# Designing a two-helix minibinder for a Synechococcus ATP-binding protein

Target, an ATP-binding protein from an unclassified Synechococcus (possibly one domain of it): MRDSIGGKELGSIEAPASMDQWDHFIDFATEHIHRVIADESRAYKLKLAYEELISNIIRAANANKSVADKDAKLAVSLMLRNEDGEPWLVLRTSDTGIQFNPNFNQGPPFDTNQPVHERKIGGLGIFLIEQSVDKVSYDWINGNNVYELCMACNPEVVKQP

Starting binder, 63 residues: MSKKDIEELEEILEDLLDSMRRIMIFILFFNGKFDIRILKIYRKVKRIIRKAMKELEEEKKRQ

In silico complex, binder last:
Amino acid sequence: MRDSIGGKELGSIEAPASMDQWDHFIDFATEHIHRVIADESRAYKLKLAYEELISNIIRAANANKSVADKDAKLAVSLMLRNEDGEPWLVLRTSDTGIQFNPNFNQGPPFDTNQPVHERKIGGLGIFLIEQSVDKVSYDWINGNNVYELCMACNPEVVKQP
Amino acid sequence: MSKKDIEELEEILEDLLDSMRRIMIFILFFNGKFDIRILKIYRKVKRIIRKAMKELEEEKKRQ
Repeated sequence: MRDSIGGKELGSIEAPASMDQWDHFIDFATEHIHRVIADESRAYKLKLAYEELISNIIRAANANKSVADKDAKLAVSLMLRNEDGEPWLVLRTSDTGIQFNPNFNQGPPFDTNQPVHERKIGGLGIFLIEQSVDKVSYDWINGNNVYELCMACNPEVVKQP
Repeated sequence: MSKKDIEELEEILEDLLDSMRRIMIFILFFNGKFDIRILKIYRKVKRIIRKAMKELEEEKKRQ
């Protein structure tokens, strides 16, 4: 059993931020998420958000970038974090790619019947991530983009009123 | 296939992904009902599209 200040690591993976590694990143998350999140719908929502996030990171890391030297690195970890006595599953990513702040929690543009091809201010993918998990965050730390996707292990903690 | 043609295909595939995201948002958050098989199909189709885009990038590098 591992011990840490606010969490317990369940697993981690690190590889180049590249589509060559897509299946490895996806398989890693699938294995660990289902062990912790019992509700199948919530587990699939977290997996959906994760896949969207990884896709965005790989795209950003490779934009304009055969030029890059070496592939950016992407590290993913899953942790159990205790918040106010309740366990949360935290999926944390850290990549060495170009800084990209998705501006989480900016509120939805909520145009449910917008025409196809209307806008791609990056909002739909980010909005899908936000709506699929209980909490999201972004930080730029030591030259890395750091994202966290969080799901309460006990869904009663985050049920609407 | 020219580099321009590859770039056009990449744009089409990105637009398709965006369209699929719109549909998924509607299903997940406004339909009220949730069918896990729809999520599984969405994930599979997205994986196929991502593989196609990877092959296009490799072809572009050979140009």

The target site is mostly helical, combining nonpolar side chains such as Met19, Trp22, Leu48 and Leu124 with charged ones such as Asp23, Glu52 and Arg59. Nothing here was measured: all structures and binding effects are computed.

Binder positions discussed up to 29 lie in its first helix, 32 and 34 in the loop, and 36 onward in the second helix. Each candidate changes the running best, initially the starting binder, which has no reliable pose. Changes carry forward only when a candidate takes its place.

## The two helices

Q: Does the candidate with Glu14 to Lys, Ile25 to Met and Phe29 to Trp bind less or more avidly than the running best?

A: Less avidly, by prediction. Neither design settles into a dependable pose, so contacts cannot explain why.

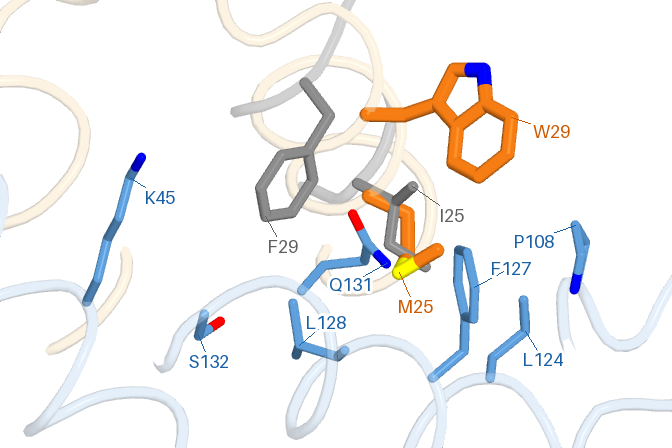
Ile25 to Met and Phe29 to Trp with target Leu124, Phe127 and Leu128; old side chains are gray, new ones orange and target residues blue. Only one of the repeated predictions is pictured each time, with dashes for its possible hydrogen bonds; the description keeps to bonds found in a majority of the models.

Q: Could Leu39 to Ile, Arg47 to Lys and Glu58 to Lys weaken the interaction?

A: Unlikely; predicted binding stays similar. Ile39 rests against target Tyr44, but neither lysine finds a lasting partner.

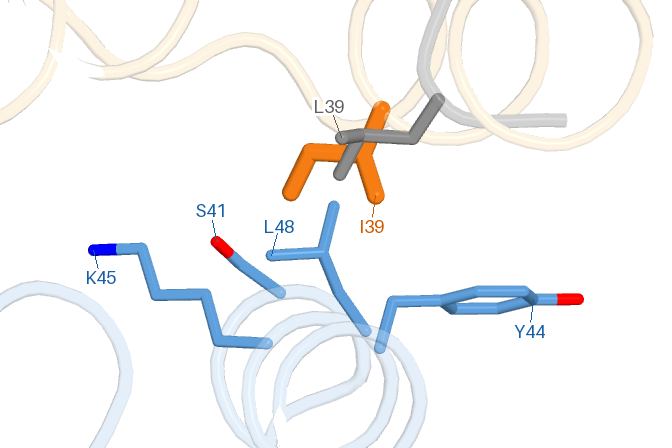
Leu39 to Ile with target Tyr44, Lys45 and Leu48.

Q: Do Arg50 to Trp and Lys54 to Tyr make the binder less effective?

A: No, far more effective in the model, and this becomes the running best. Where no pose was reliable, Trp50 now nestles among target Met19, Trp22, Ser55, Ile58 and Arg59 and hydrogen-bonds to the Met19 backbone. Tyr54 covers target Met19 and Asp20. Broad rings probably bury this patch better than flexible, charged side chains, though the two share the credit.

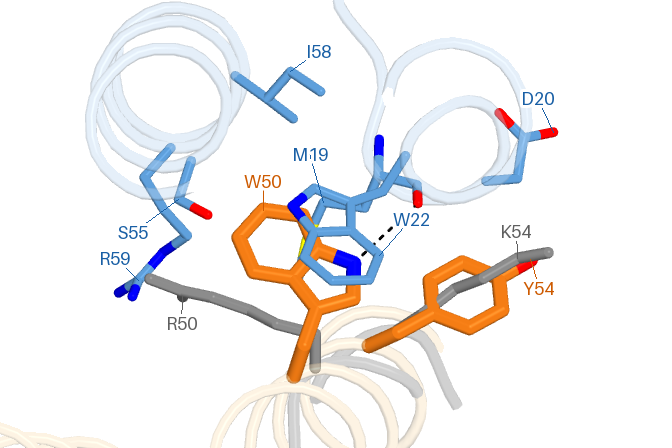
Arg50 to Trp and Lys54 to Tyr with target Met19, Asp20, Trp22 and Ile58.

## The second helix and the loop

Q: With Lys46 to Glu and Glu57 to Gln, is binding less or more avid?

A: Far less avid, as predicted. Lys46 had a salt bridge to target Glu52 and a hydrogen bond to target Ser55; glutamate instead sets acid beside acid, a likely repulsion. Gln57 gives up target Met19 and Asn62, and the binder's Trp50 loses its hydrogen bond.

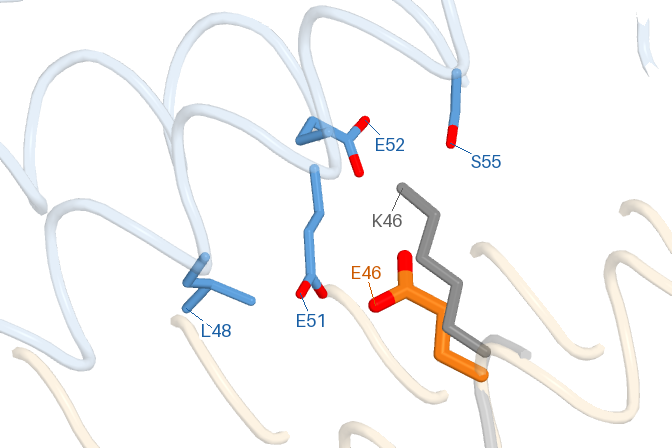
Lys46 to Glu with target Glu51, Glu52 and Ser55.

Q: Could Phe29 to Tyr, Arg43 to Lys and Trp50 to Gln weaken binding?

A: Yes, they are expected to. Gln50 only grazes the pocket that tryptophan filled, making it the likeliest cause. Lys43 preserves the salt bridge to target Glu51, and Tyr29 keeps target Phe127 while adding Gln131.

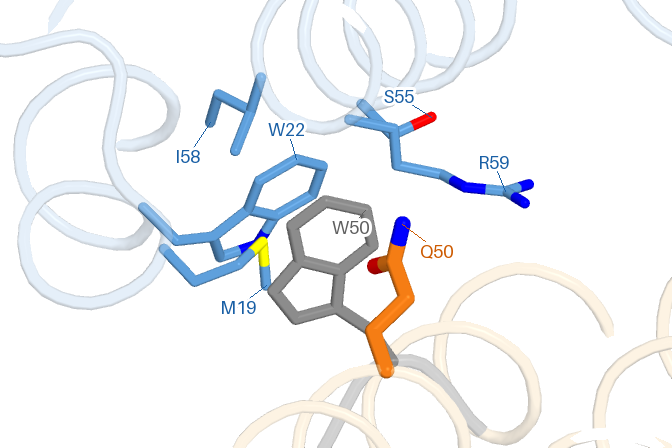
Trp50 to Gln with target Met19, Trp22 and Ile58.

Q: Do Lys40 to Ala, Met53 to Ile and Glu57 to Lys make the binder less effective?

A: Yes, predicted binding falls. Ala40 no longer reaches target Tyr44, Ile53 loses an already faint contact, and Lys57 leaves target Met19 and Asn62. The binder's Trp50 again loses its hydrogen bond, so several losses may add up.

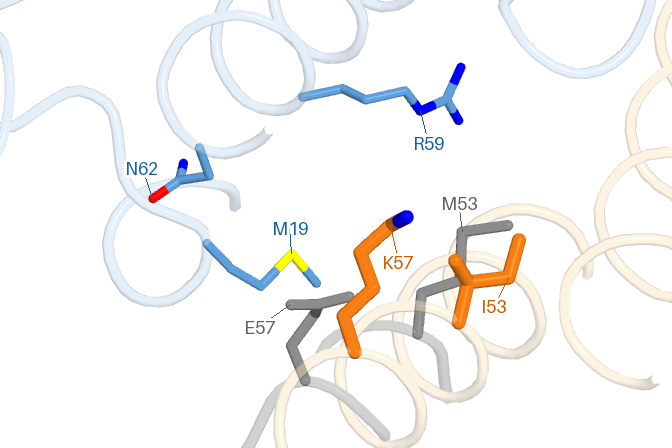
Glu57 to Lys and Met53 to Ile with target Met19, Arg59 and Asn62.

Q: Do Ser19 to Ala, Phe34 to Val and Leu39 to Ile give less or more avid binding?

A: More avid, by prediction, making this the running best. Val34 leans on target Lys45, which phenylalanine did not steadily touch, so a compact side chain may fit the loop better. Ile39 retains target Tyr44 and Leu48, while position 19 stays out of contact. The binder's Leu28 also gains target Gln131.

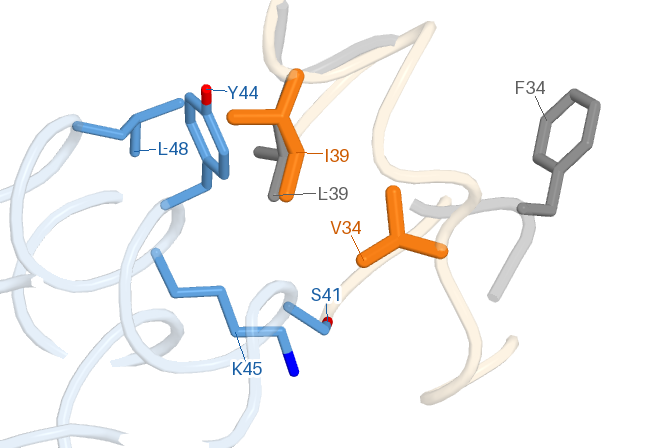
Leu39 to Ile and Phe34 to Val with target Tyr44, Lys45 and Leu48.

## Around target Glu52 and Tyr44

Q: Could Arg21 to Tyr, Arg47 to Lys and Tyr54 to His weaken the interaction?

A: Yes, greatly, in the model. Tyr21 adds packing but has only a hydrogen bond to target Glu52, where arginine formed a salt bridge; this acid may need a positive partner. His54 loses target Asp20, whereas Lys47 stays paired with target Asp23.

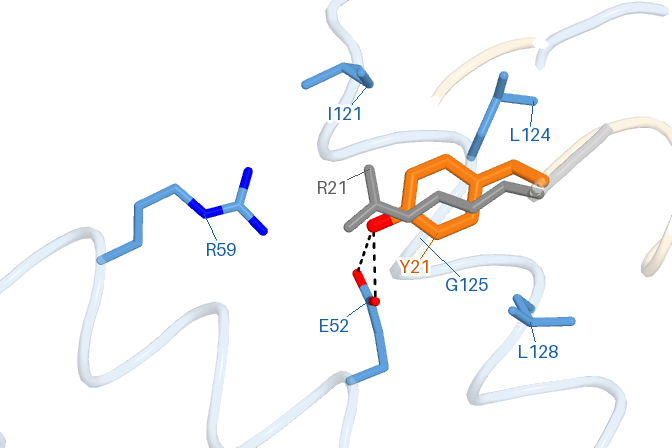
Arg21 to Tyr with target Glu52, Leu124 and Leu128.

Q: Do Arg21 to Pro and Leu28 to Val make the binder less effective?

A: Yes, less effective by prediction. Pro21 still lies against target Leu124 but cannot pair with target Glu52, and proline tends to disturb helices. The shorter Val28 loses target Lys45 and Gln131. A new salt bridge from the binder's Asp18 to target Arg59 apparently cannot compensate.

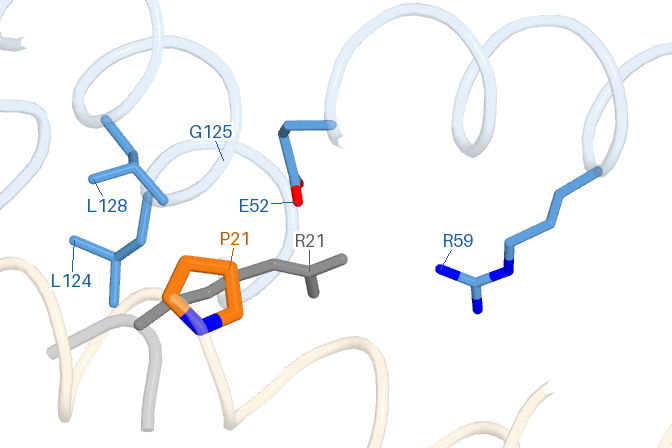
Arg21 to Pro with target Glu52, Leu124 and Gly125.

Q: Is binding less or more avid with Ile36 to Val, Tyr42 to Phe and Arg43 to Lys?

A: It is predicted to be far less avid. Ile36 spanned target Glu40, Ser41 and Tyr44; valine merely brushes Tyr44. Phe42 loses both the hydrogen bond to target Glu52 and packing against target Leu48 and Leu128. Lys43 keeps its salt bridge but packs less. Thinner coverage probably explains the drop.

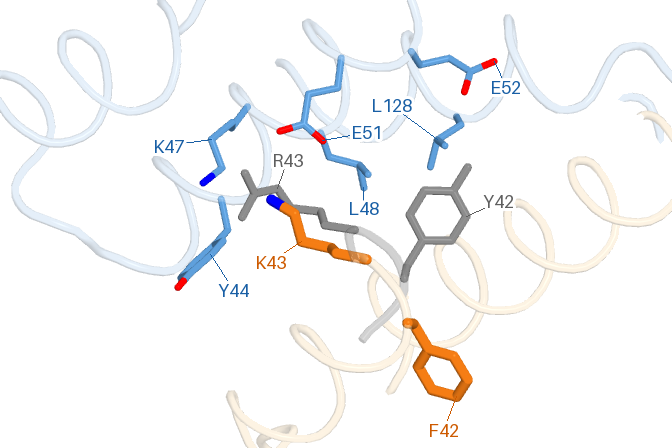
Arg43 to Lys and Tyr42 to Phe with target Leu48, Glu51 and Glu52.

Q: Could Glu14 to Gln, Ile39 to Trp and Tyr54 to Asn weaken binding?

A: Yes, the model expects a large loss. Neutral Gln14 forfeits the salt bridge to target Arg59, and Asn54 loses target Asp20. Trp39 adds target Lys47 to its Tyr44 and Leu48 contacts, but the pose shifts, perhaps to accommodate its bulk, and the binder's Phe29 leaves target Phe127.

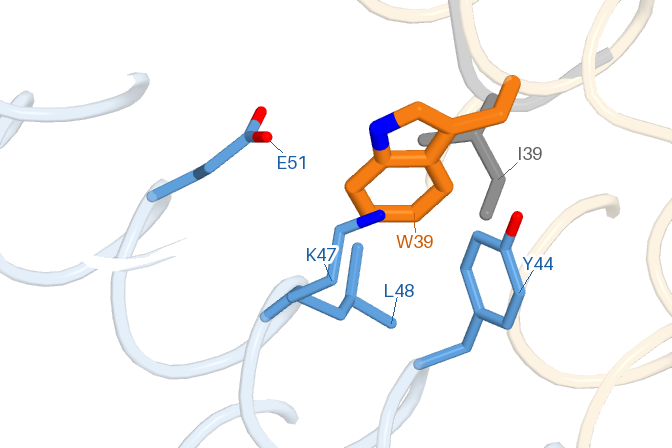
Ile39 to Trp with target Tyr44, Lys47 and Leu48, the old binder laid onto the new pose.

## Around target Leu124 and Asp23

Q: Do Asp18 to Lys, Arg21 to Gln, Lys51 to Leu and Tyr54 to His make the binder less effective?

A: Yes, computed binding declines. Gln21 reduces the salt bridge with target Glu52 to a hydrogen bond, and Leu51 abandons the one with target Asp23, again suggesting that these acids favor cations. Lys18 hardly reaches target Leu124, while His54 keeps tyrosine's partners this time.

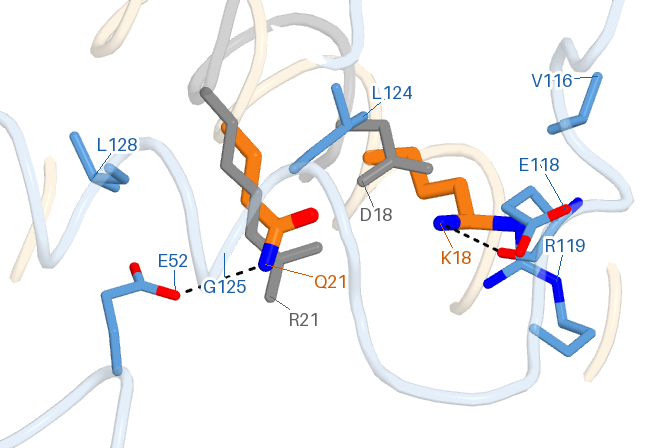
Arg21 to Gln and Asp18 to Lys with target Glu52 and Leu124.

Q: Do Glu11 to Asp, Arg22 to Ile, Phe29 to Leu and Gly32 to Pro give less or more avid binding?

A: More avid in the model, and this becomes the running best. Ile22 packs against target Leu124, a nonpolar match that arginine only skimmed. Pro32 turns a faint contact with target Lys45 into a backbone hydrogen bond, possibly by stiffening the loop. Leu29 keeps target Gln131 but loses Phe127, and position 11 remains out of contact. The binder's Tyr42 loses its hydrogen bond, so that bond seems dispensable.

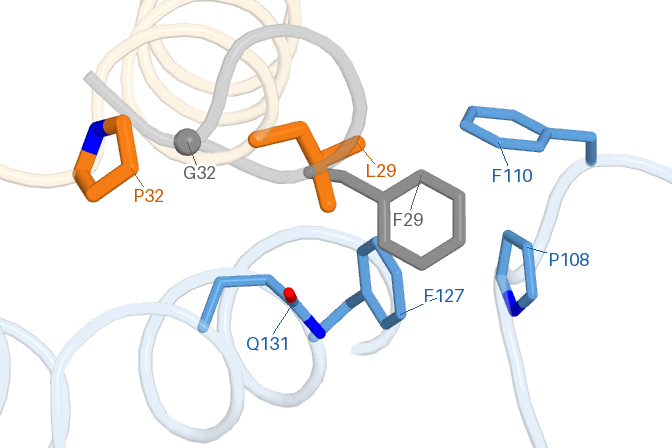
Phe29 to Leu and Gly32 to Pro with target Phe127 and Gln131.

Q: Could Met20 to Leu and Arg47 to Lys weaken the interaction?

A: Unlikely; predicted binding is about the same. Position 20 has no steady partner either way, and Lys47 reproduces arginine's packing against target Trp22 and salt bridge to target Asp23. Either cation seems to serve.

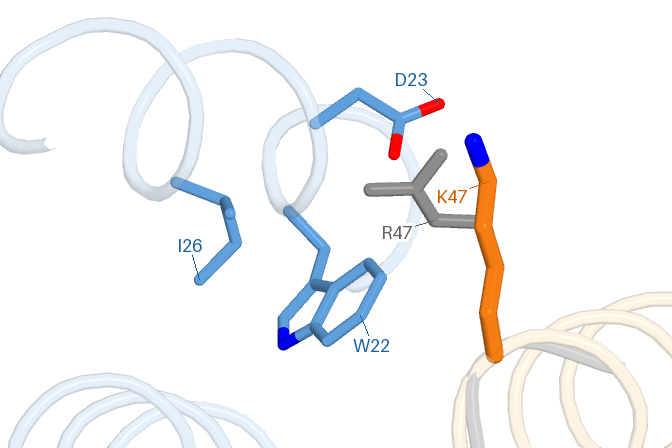
Arg47 to Lys with target Trp22, Asp23 and Ile26.

Q: Do Ile22 to Phe, Val34 to Ser and Arg47 to Tyr make the binder less effective?

A: Yes, by prediction. Phe22 trades target Leu124 for Phe110, and Ser34 loses valine's backbone hydrogen bond to target Ser41 and most contact with target Lys45. Tyr47 keeps target Trp22 but has no charge for target Asp23, which also loses the binder's Lys51. Each loss could contribute.

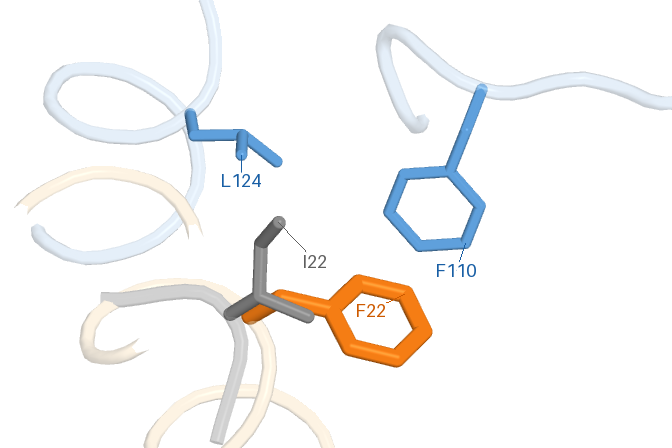
Ile22 to Phe with target Phe110 and Leu124.

Q: With Arg21 to Ile, Lys40 to Ala and Glu57 to Pro, is binding less or more avid?

A: Far less avid, the model says. Ile21 adds target Leu128 but sacrifices the salt bridge to target Glu52. Ala40 scarcely reaches target Tyr44, and Pro57 drops already weak contacts and may bend the helix.

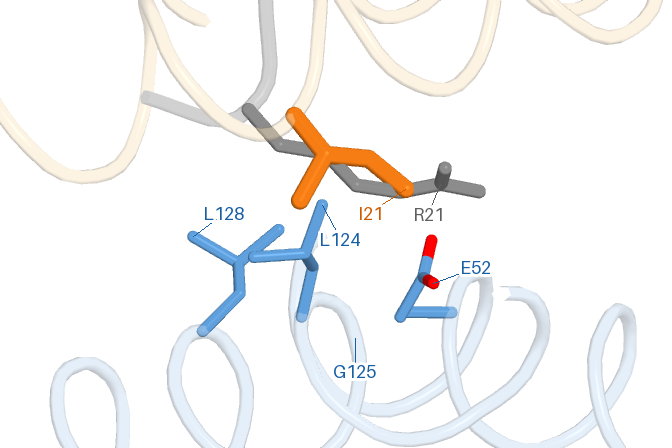
Arg21 to Ile with target Glu52, Leu124 and Leu128.

## The whole interface

The best design is the candidate that introduced Asp11, Ile22, Leu29 and Pro32, inheriting Ala19, Val34, Ile39, Trp50 and Tyr54. It has a confident modelled interface and is predicted to bind far better than the start.

Its sequence: MSKKDIEELEDILEDLLDAMRIIMIFILLFNPKVDIRIIKIYRKVKRIIWKAMYELEEEKKRQ

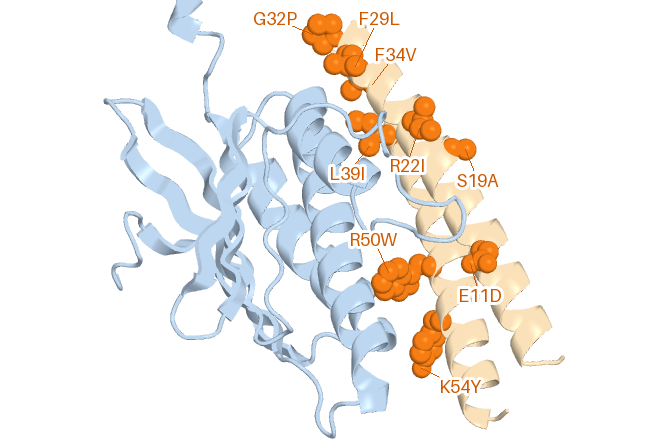
The final complex, target pale blue and binder pale orange, with side chains that differ from the start as orange spheres.

Since changes came in groups, each position's role is inferred. The predictions favor aromatic rings at binder positions 50 and 54, above all tryptophan at 50, against target Met19 and its neighbors. They favor cations at binder 21 and 46 for target Glu52, at 43 for Glu51, and at 47 and 51 for Asp23, with an acid at binder 14 for target Arg59.

Between these, they favor medium-sized nonpolar side chains: binder Ile22, Met24, Ile25 and Leu28 along the target stretch from Leu124 to Ser132, and binder Ile36 and Ile39 against target Tyr44. Binder Tyr42 covers target Leu48, and the loop's Pro32 and Val34 meet target Lys45.

They argue against an acid at binder 46, removing the charge at 21, shortening 28, 36, 40 or 50, adding bulk at 22 or 39, and placing proline within either helix.